Designing a nanobody against a YozE SAM-like domain

How can a binder grip a surface crowded with carboxylates? The target, a YozE SAM-like domain-containing protein from Vagococcus, offers a mostly helical site where acidic side chains lie among amides and hydrophobic patches. Burying an acid costs it water, so a binder must supply polar partners while still fitting closely. Nothing here was measured: all structures and outcomes are computational predictions.

Target sequence: MRNKSFHQFVQTKRNPKATDALATLAEEICQDSQFPRFSTEYNEISRYLEDSVNYVQSMDHFDVLWQQYEENT

Starting nanobody: QVQLQESGGGLVQAGGSLRLSCAASGSTLRRSIMGWYRQAPGKEREFVATIGSTHYTRYADSVKGRFTISRDNAKNTVYLQMNSLKPEDTAVYYCAVLALKSRNSFELEYYWGQGTQVTVSS

This is the structural model for those sequences.
Amino acid sequence: MRNKSFHQFVQTKRNPKATDALATLAEEICQDSQFPRFSTEYNEISRYLEDSVNYVQSMDHFDVLWQQYEENT
Amino acid sequence: QVQLQESGGGLVQAGGSLRLSCAASGSTLRRSIMGWYRQAPGKEREFVATIGSTHYTRYADSVKGRFTISRDNAKNTVYLQMNSLKPEDTAVYYCAVLALKSRNSFELEYYWGQGTQVTVSS
């Protein structure tokens, strides 16, 4: 059985009514056409978010979202 | 409620090493993210390192290759091994646990320790 990618996981967690930083990050990831949408690798995605985008308020928010991904895959 | 207690700080010469420990009580940390942050006088608190429950790690660029974060889930303890210390590493080091406020919340909450002073002399 194939593991879901992080981008696919984040799509299942979208909450358009939420306004907190985690919900904002999830939405930005889903709308980012350059996101590595097939990746399952923490370091690849972490590097991308640190180096290639400007929408991450804090990488701590990414770490929490990543934790949820690992718990559900 | 999570309670955090740091230890291991002190005065050390540049090039030296220190190992910080942070013990947590009050709840299980098996599924939480633990980290270290630091604050120098007159500056905002800044990220140093985090470690997830499955041991993935992230480091600030300024400490990569010199600092190593680790955790012992059975003891609810996170460690920071600091090598090749520089005067610019001087700060109060805070242990943190990052958690969601509830199972159905996307609101992030930080639990902070009281901090431990690290001073690196030239």

Residues are numbered sequentially along each chain, not by an antibody scheme. Changes are always in the binder. Each candidate is built on the running best, initially the starting nanobody, and compared with it. Changes come in pairs, so explanations are inferences.

1. In CDR2, Tyr56 packs against target Tyr42, Trp66 and Glu70 and hydrogen-bonds to Gln67 and the Asp63 backbone. In CDR3, Phe106 rests on target Asn15, Leu22 and Ala23. Would Tyr56→Ser with Phe106→Ile bind more weakly or more strongly? Prediction: More weakly, most likely. No reliable pose emerges, perhaps because two broad aromatic surfaces go at once.

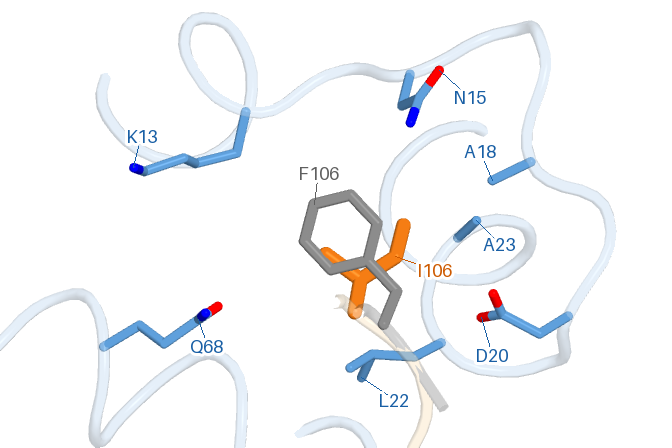
Phe106→Ile near target Asn15, Leu22 and Ala23, with the old side chain gray, the new one orange and target residues blue. Each close-up shows one of several predicted models, with close polar atoms joined by dashes; a bond that most other predictions lack is treated as absent in the text.

2. Ile33 in CDR1 lies against target Asp63, Val64 and Gln67, which Tyr56 partly shares. Is Ile33→Phe with Tyr56→Val favourable for binding? Prediction: No, unfavourable. Neither new residue holds a lasting contact, and binder Glu107 leaves target Asp20. Phenylalanine may crowd the helix, while valine lacks tyrosine's reach.

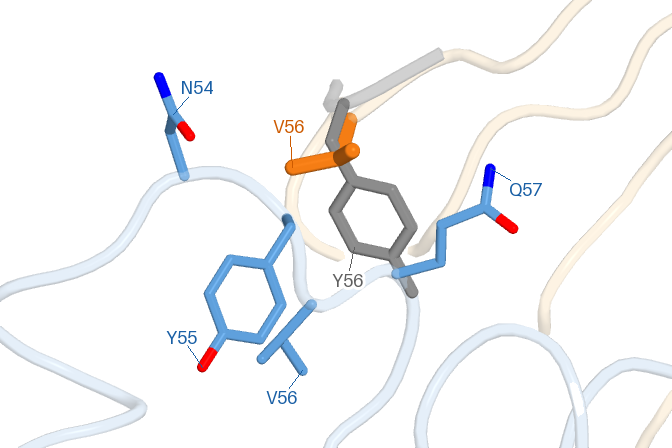
Tyr56→Val with target Asn54, Tyr55, Val56 and Gln57, the old binder laid onto the new pose.

3. Tyr110 in CDR3 packs on target Asp60 and hydrogen-bonds to it, while Tyr56 spans target Tyr42, Trp66 and Glu70. Is Tyr56→Leu with Tyr110→Ile neutral for binding? Prediction: No, detrimental. Leu56 keeps target Tyr42 and Trp66, but Ile110 finds no stable partner. A new salt bridge from binder Arg31 to target Glu71 apparently cannot offset the lost hydrogen bonds and packing.

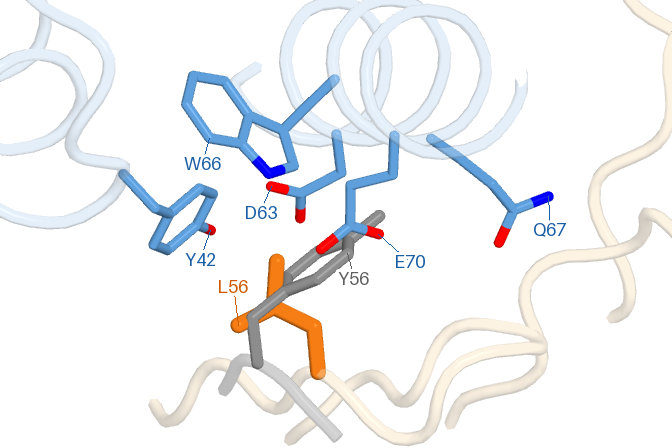
Tyr56→Leu among target Tyr42, Trp66, Gln67 and Glu70.

4. Glu107 in CDR3 packs against target Asp20, and Tyr56 still has its original partners. Does Tyr56→Leu with Glu107→His improve, impair or maintain binding? Prediction: It likely maintains it. Leu56 again covers target Tyr42 and Trp66, while His107 only grazes Asp20. This hints that losing Tyr110 hurt the previous candidate, although removing an acid beside Asp20 could be masking a cost of leucine.

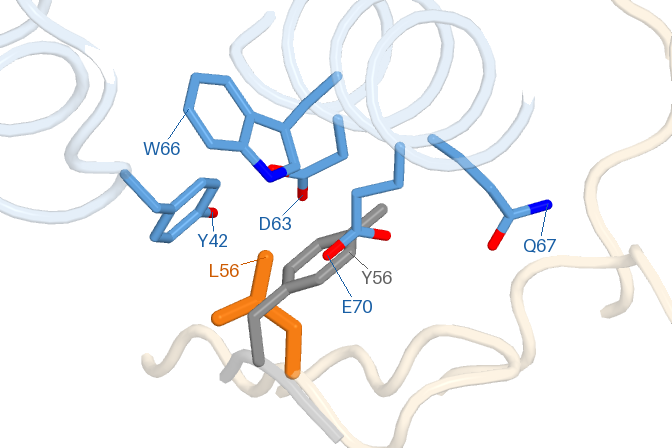
Tyr56→Leu beside target Tyr42, Asp63 and Trp66.

5. Ser53 in CDR2 hydrogen-bonds to target Gln67, as Tyr110 does to target Asp60. Would Ser53→Asn with Tyr110→Phe weaken or strengthen binding? Prediction: Weaken it, most likely. Asn53 merely brushes target Gln67 and Glu70, and Phe110 packs on Asp60 without bonding. Binder Tyr37, in the framework, also loses its packing on Asp60. The two missing hydroxyls are a plausible cause.

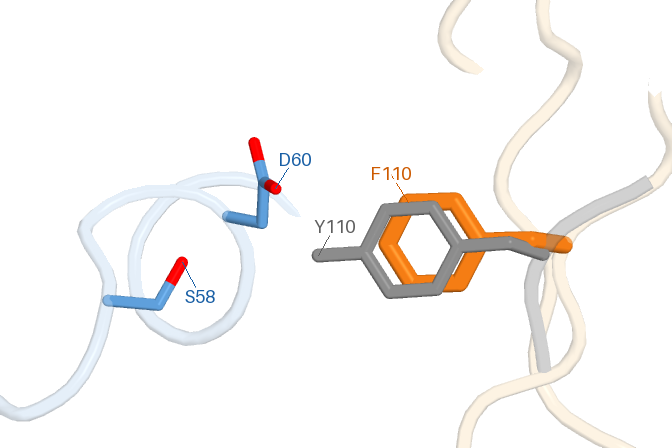
Tyr110→Phe near target Ser58 and Asp60.

6. Ile33 sits on the target helix at Val64, and Tyr110 engages target Asp60. Is Ile33→Leu with Tyr110→Trp a favourable pair? Prediction: No, strongly unfavourable. The complex has no dependable pose, so contacts cannot explain it. Leucine branches differently and tryptophan is bulkier, and either might spoil a close fit.

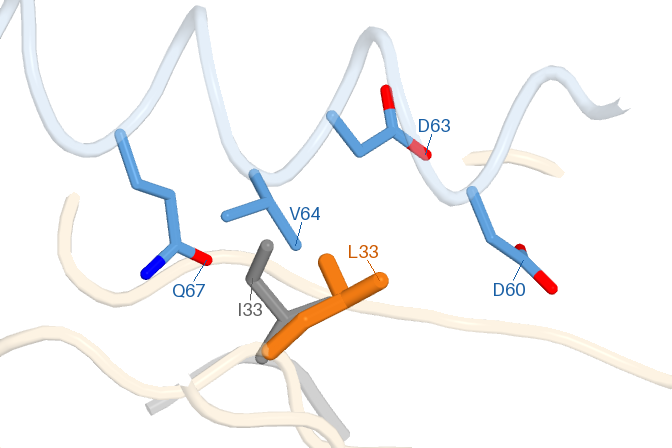
Ile33→Leu facing target Asp63, Val64 and Gln67.

7. Tyr56 packs and bonds around target Tyr42 and Gln67, while Phe106 covers target Asn15, Leu22 and Ala23. Is Tyr56→His with Phe106→Gly neutral? Prediction: No, beneficial. His56 packs on target Tyr42 and hydrogen-bonds to Glu70. The Gly106 backbone bonds to target Asp20 and the Leu22 backbone, and binder Glu107 gains a bond to the target's Ala21 backbone. Removing the side chain probably lets the main chains meet. Both changes enter the running best.

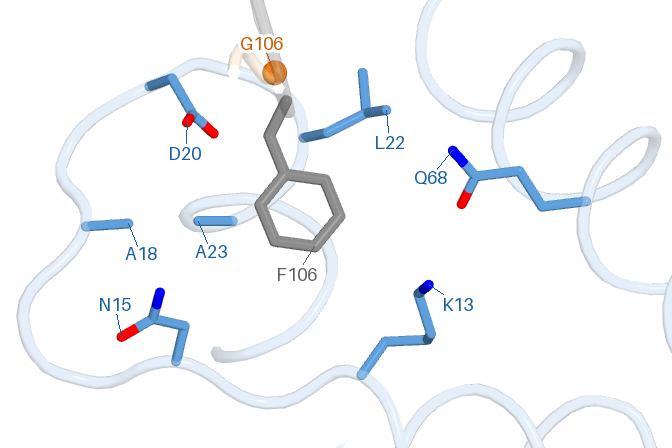
Phe106→Gly near target Asn15, Asp20, Leu22 and Ala23.

8. Thr54 in CDR2 packs and hydrogen-bonds with target Glu70, while Glu107 touches target Asp20 and bonds to the Ala21 backbone. Does Thr54→Arg with Glu107→Asp improve, impair or maintain binding? Prediction: It likely improves it. Arg54 packs on Glu70 and bonds to its backbone, despite nearing the like charge of target Arg2. Asp107 keeps both contacts. Added positive charge may suit this acidic surface, but neither change is isolated. Both are carried forward.

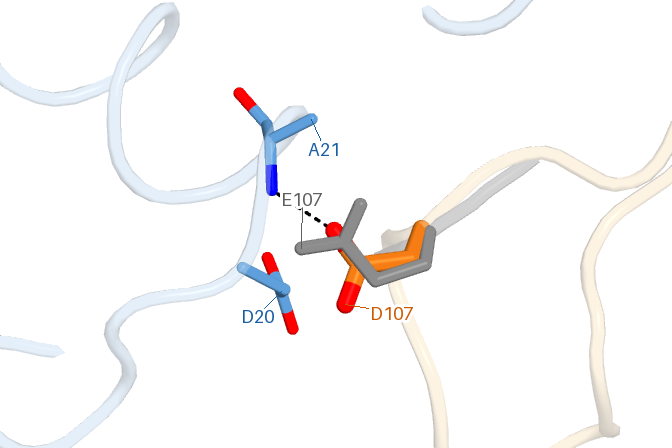
Glu107→Asp beside target Asp20 and Ala21.

9. Ser53 bonds to target Gln67, and Tyr110 to target Asp60. Would Ser53→Thr with Tyr110→Gly bind more weakly or more strongly? Prediction: Much more weakly, most likely. Thr53 switches to target Glu70, Gly110 has no persistent contact, and binder Arg58 loses its bond to the target's Met59 backbone. Stripping a partner from Asp60 probably unsettles that region.

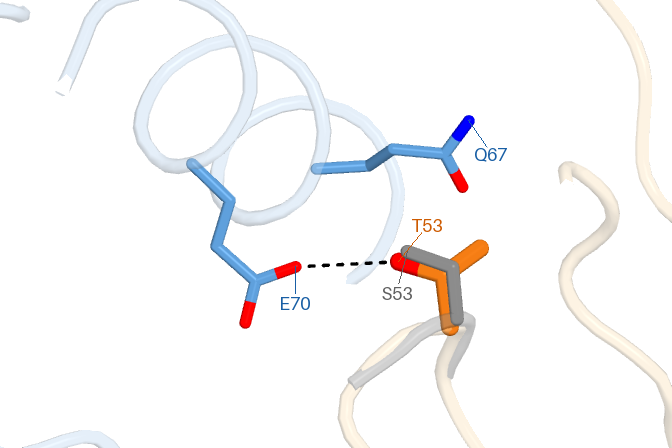
Ser53→Thr near target Gln67 and Glu70.

10. Leu98 in CDR3 packs on target Asp60, and Ser53 bonds to target Gln67. Does binding benefit from Ser53→Arg with Leu98→Lys? Prediction: No, the pair is unfavourable. Lys98 forms a salt bridge with Asp60, but Arg53 hardly reaches Gln67. Binder Thr50 and Arg58 lose hydrogen bonds to target Asp63 and the Met59 backbone, respectively. One new ion pair seems not to repay those losses.

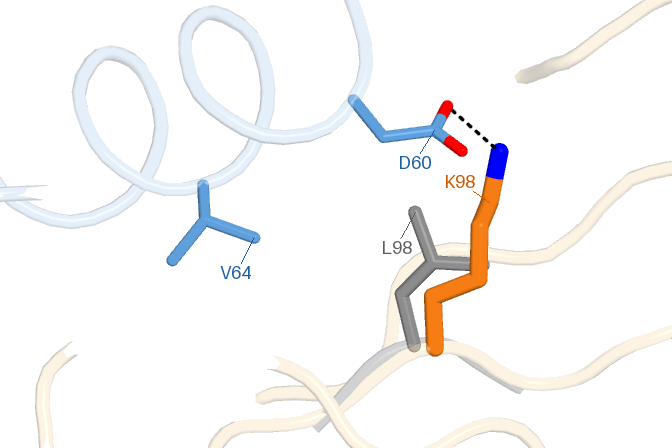
Leu98→Lys near target Asp60 and Val64.

11. Arg31 in CDR1 bonds through its backbone to target Gln67, and Ile33 packs on target Asp63, Val64 and Gln67. Is Arg31→Lys with Ile33→Val neutral? Prediction: No, beneficial. Those contacts survive, the binder's Ser53 backbone gains a bond to Gln67, and binder Leu98 reaches Val64. Valine, branched like isoleucine but smaller, may allow closer seating. Both changes join the running best.

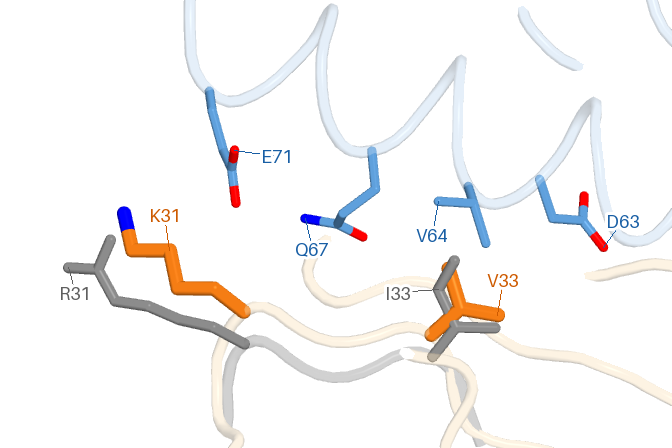
Ile33→Val and Arg31→Lys along target Asp63, Val64, Gln67 and Glu71.

12. Thr50 in CDR2 bonds to target Asp63, while the Gly106 backbone now bonds to target Asp20, Ala21 and Leu22. Does Thr50→His with Gly106→Lys improve, impair or maintain binding? Prediction: It likely impairs it severely. His50 keeps the Asp63 bond and adds packing on target Asp60. Lys106 only packs on Asp20, and binder Asp107 loses both its contacts, suggesting that a side chain at 106 disrupts the backbone pairing.

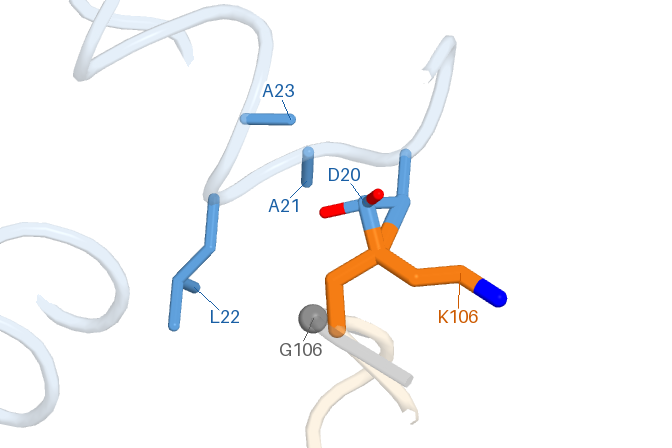
Gly106→Lys beside target Asp20, Ala21, Leu22 and Ala23.

13. Leu98 packs on target Asp60 and Val64, and Tyr110 bonds to Asp60. Would Leu98→Phe with Tyr110→Phe weaken or strengthen binding? Prediction: Weaken it greatly, most likely. Both rings retain the packing, but the hydroxyl bond disappears, as does binder Gly106's bond to target Ala21. Covering a carboxylate while removing its donor is probably costly, and bulk at 98 may contribute.

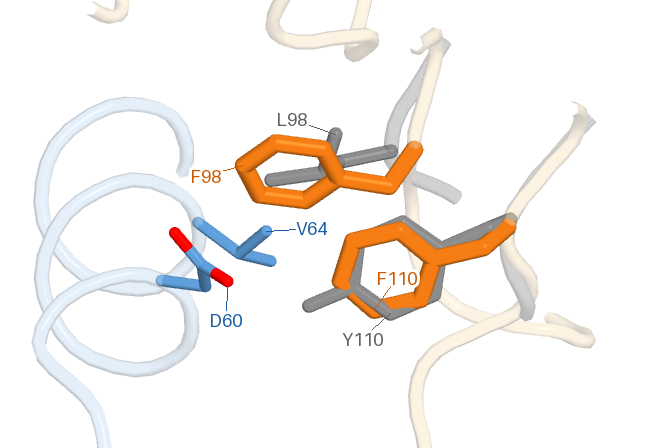
Leu98→Phe and Tyr110→Phe around target Asp60 and Val64.

14. Arg58 in CDR2 forms salt bridges with target Asp60 and Asp63, and packs and bonds with Met59. Leu108 in CDR3 lies on target Asp60, His61 and Val64. Is Arg58→Phe with Leu108→Phe favourable? Prediction: No, highly unfavourable. No trustworthy pose is found. Phenylalanine cannot replace arginine's charge pairing, though crowding at 108 is also possible.

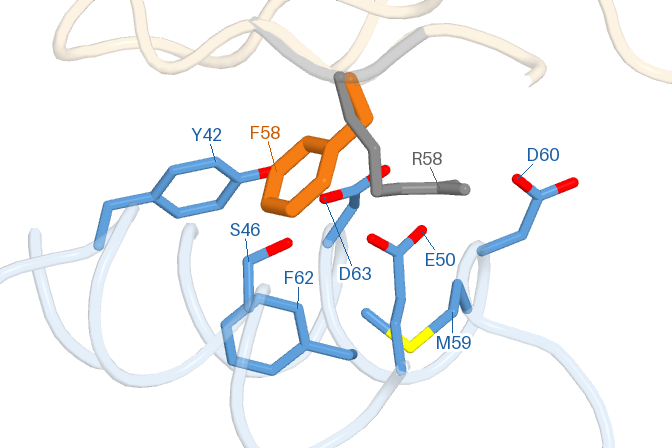
Arg58→Phe near target Met59, Asp60 and Asp63, the variant laid onto the earlier design's pose.

15. His56 now packs only on target Tyr42, and Gly106 pairs with target Asp20 through Leu22. Is His56→Tyr with Gly106→Leu neutral? Prediction: No, very detrimental. Tyr56 packs on target Tyr42 and Glu70 without its original hydrogen bonds. Leu106 only skims the target, and binder Leu100 loses target Leu22. Lost backbone pairing is the likelier cause.

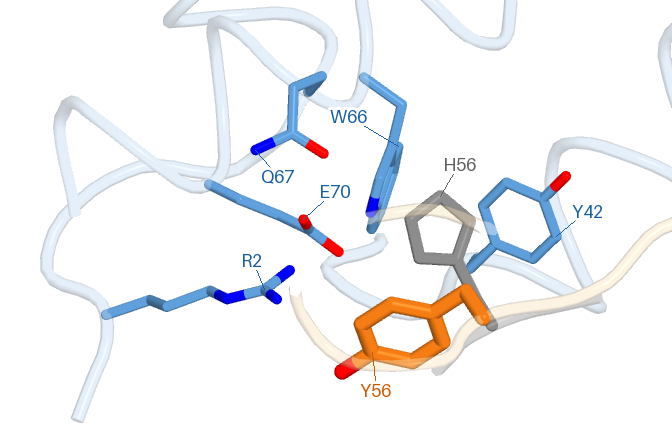
His56→Tyr among target Tyr42, Trp66, Gln67 and Glu70.

16. Thr57 in CDR2 lightly touches target Tyr42 and Asn43, while Asp107 packs on target Asp20 and bonds to the Ala21 backbone. Does Thr57→His with Asp107→Leu improve, impair or maintain binding? Prediction: It likely impairs it. His57 stays peripheral. Leu107 keeps the packing but loses the bond, and all of binder Gly106's backbone bonds vanish, although binder Arg58 gains a salt bridge to target Glu50. A polar residue at 107 may steady the loop.

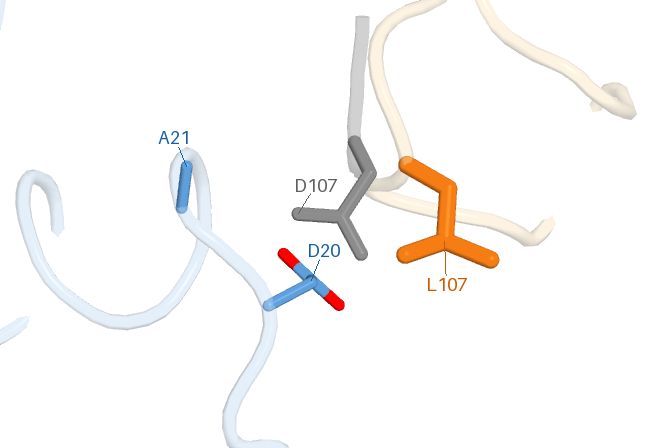
Asp107→Leu beside target Asp20 and Ala21.

17. Gly106 bonds to target Asp20 through Leu22, and Tyr110 to target Asp60. Would Gly106→Leu with Tyr110→Lys bind more weakly or more strongly? Prediction: Far more weakly, most likely. Leu106 packs on target Leu22 and Ala23, and Lys110 forms a salt bridge with Asp60. Yet the backbone pairing goes, and binder Asp107 loses its Ala21 bond and sits near Asp20, where repulsion may add to the cost.

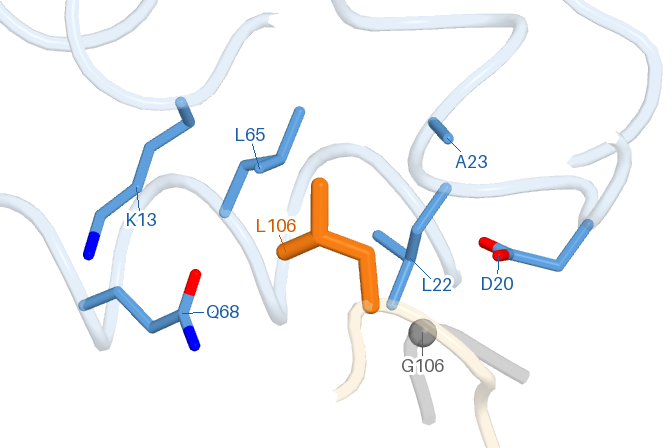
Gly106→Leu near target Asp20, Leu22 and Ala23.

18. Ser105 in CDR3 scarcely touches target Asp20, next to the backbone bonds of Gly106. Is Ser105→Gly with Gly106→Ile favourable? Prediction: No, unfavourable. Gly105 grazes target Gln68, and Ile106 packs on Asp20 without bonding. Binder Asp107 again loses target Ala21 and lies near Asp20's charge. A neighbouring glycine apparently cannot substitute for one at 106.

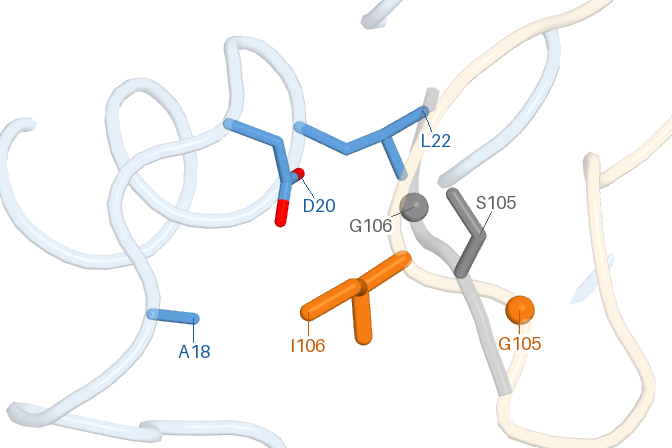
Gly106→Ile and Ser105→Gly near target Ala18, Asp20 and Leu22.

19. Ser53 holds target Gln67 through both side chain and backbone, while Leu98 packs on target Asp60 and Val64. Is Ser53→Asn with Leu98→Lys neutral? Prediction: No, strongly detrimental. Asn53 keeps only the backbone bond. Lys98 gains a salt bridge to Asp60 but gives up Val64, and binder Thr50 and Leu100 lose target Asp63 and Leu22, respectively. Thr50's bond breaks in both Lys98 candidates, suggesting that lysine disturbs the local network.

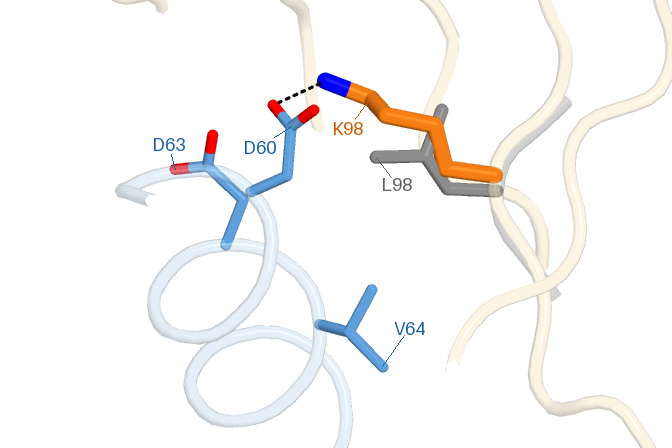
Leu98→Lys among target Asp60, Asp63 and Val64.

The best design overall is candidate 11, which carries Arg31→Lys, Ile33→Val, Thr54→Arg, Tyr56→His, Phe106→Gly and Glu107→Asp. It has a confidently modelled interface and is predicted to bind far better than the start.

Final nanobody: QVQLQESGGGLVQAGGSLRLSCAASGSTLRKSVMGWYRQAPGKEREFVATIGSRHHTRYADSVKGRFTISRDNAKNTVYLQMNSLKPEDTAVYYCAVLALKSRNSGDLEYYWGQGTQVTVSS

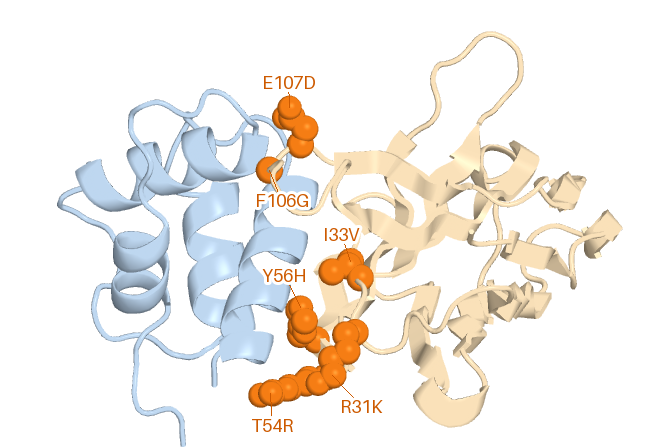
The final complex, with the target pale blue, the binder pale orange and side chains that differ from the start as orange spheres.

What does this target want? At its Asp60 and Asp63, the predictions favor one arginine, binder Arg58, supported by the hydroxyls of Tyr37, Thr50 and Tyr110. Around target Val64 they favor aliphatic side chains: Val33 and the leucines at 98, 100 and 108. Target Gln67 suits a small donor, Ser53, while His56 and Arg54 cover target Tyr42 and Glu70. Target Asp20 through Leu22 is best met by the bare backbone of Gly106, with a hydrogen-bonding residue such as Asp107 beside it.

The predictions argue against giving 106 a side chain, replacing Tyr110 or Ser53, putting leucine or phenylalanine at 33, and trading core contacts for lysine salt bridges. Each lesson rests on paired changes, but together they favor close fit and intact hydrogen bonds over added bulk or charge alone.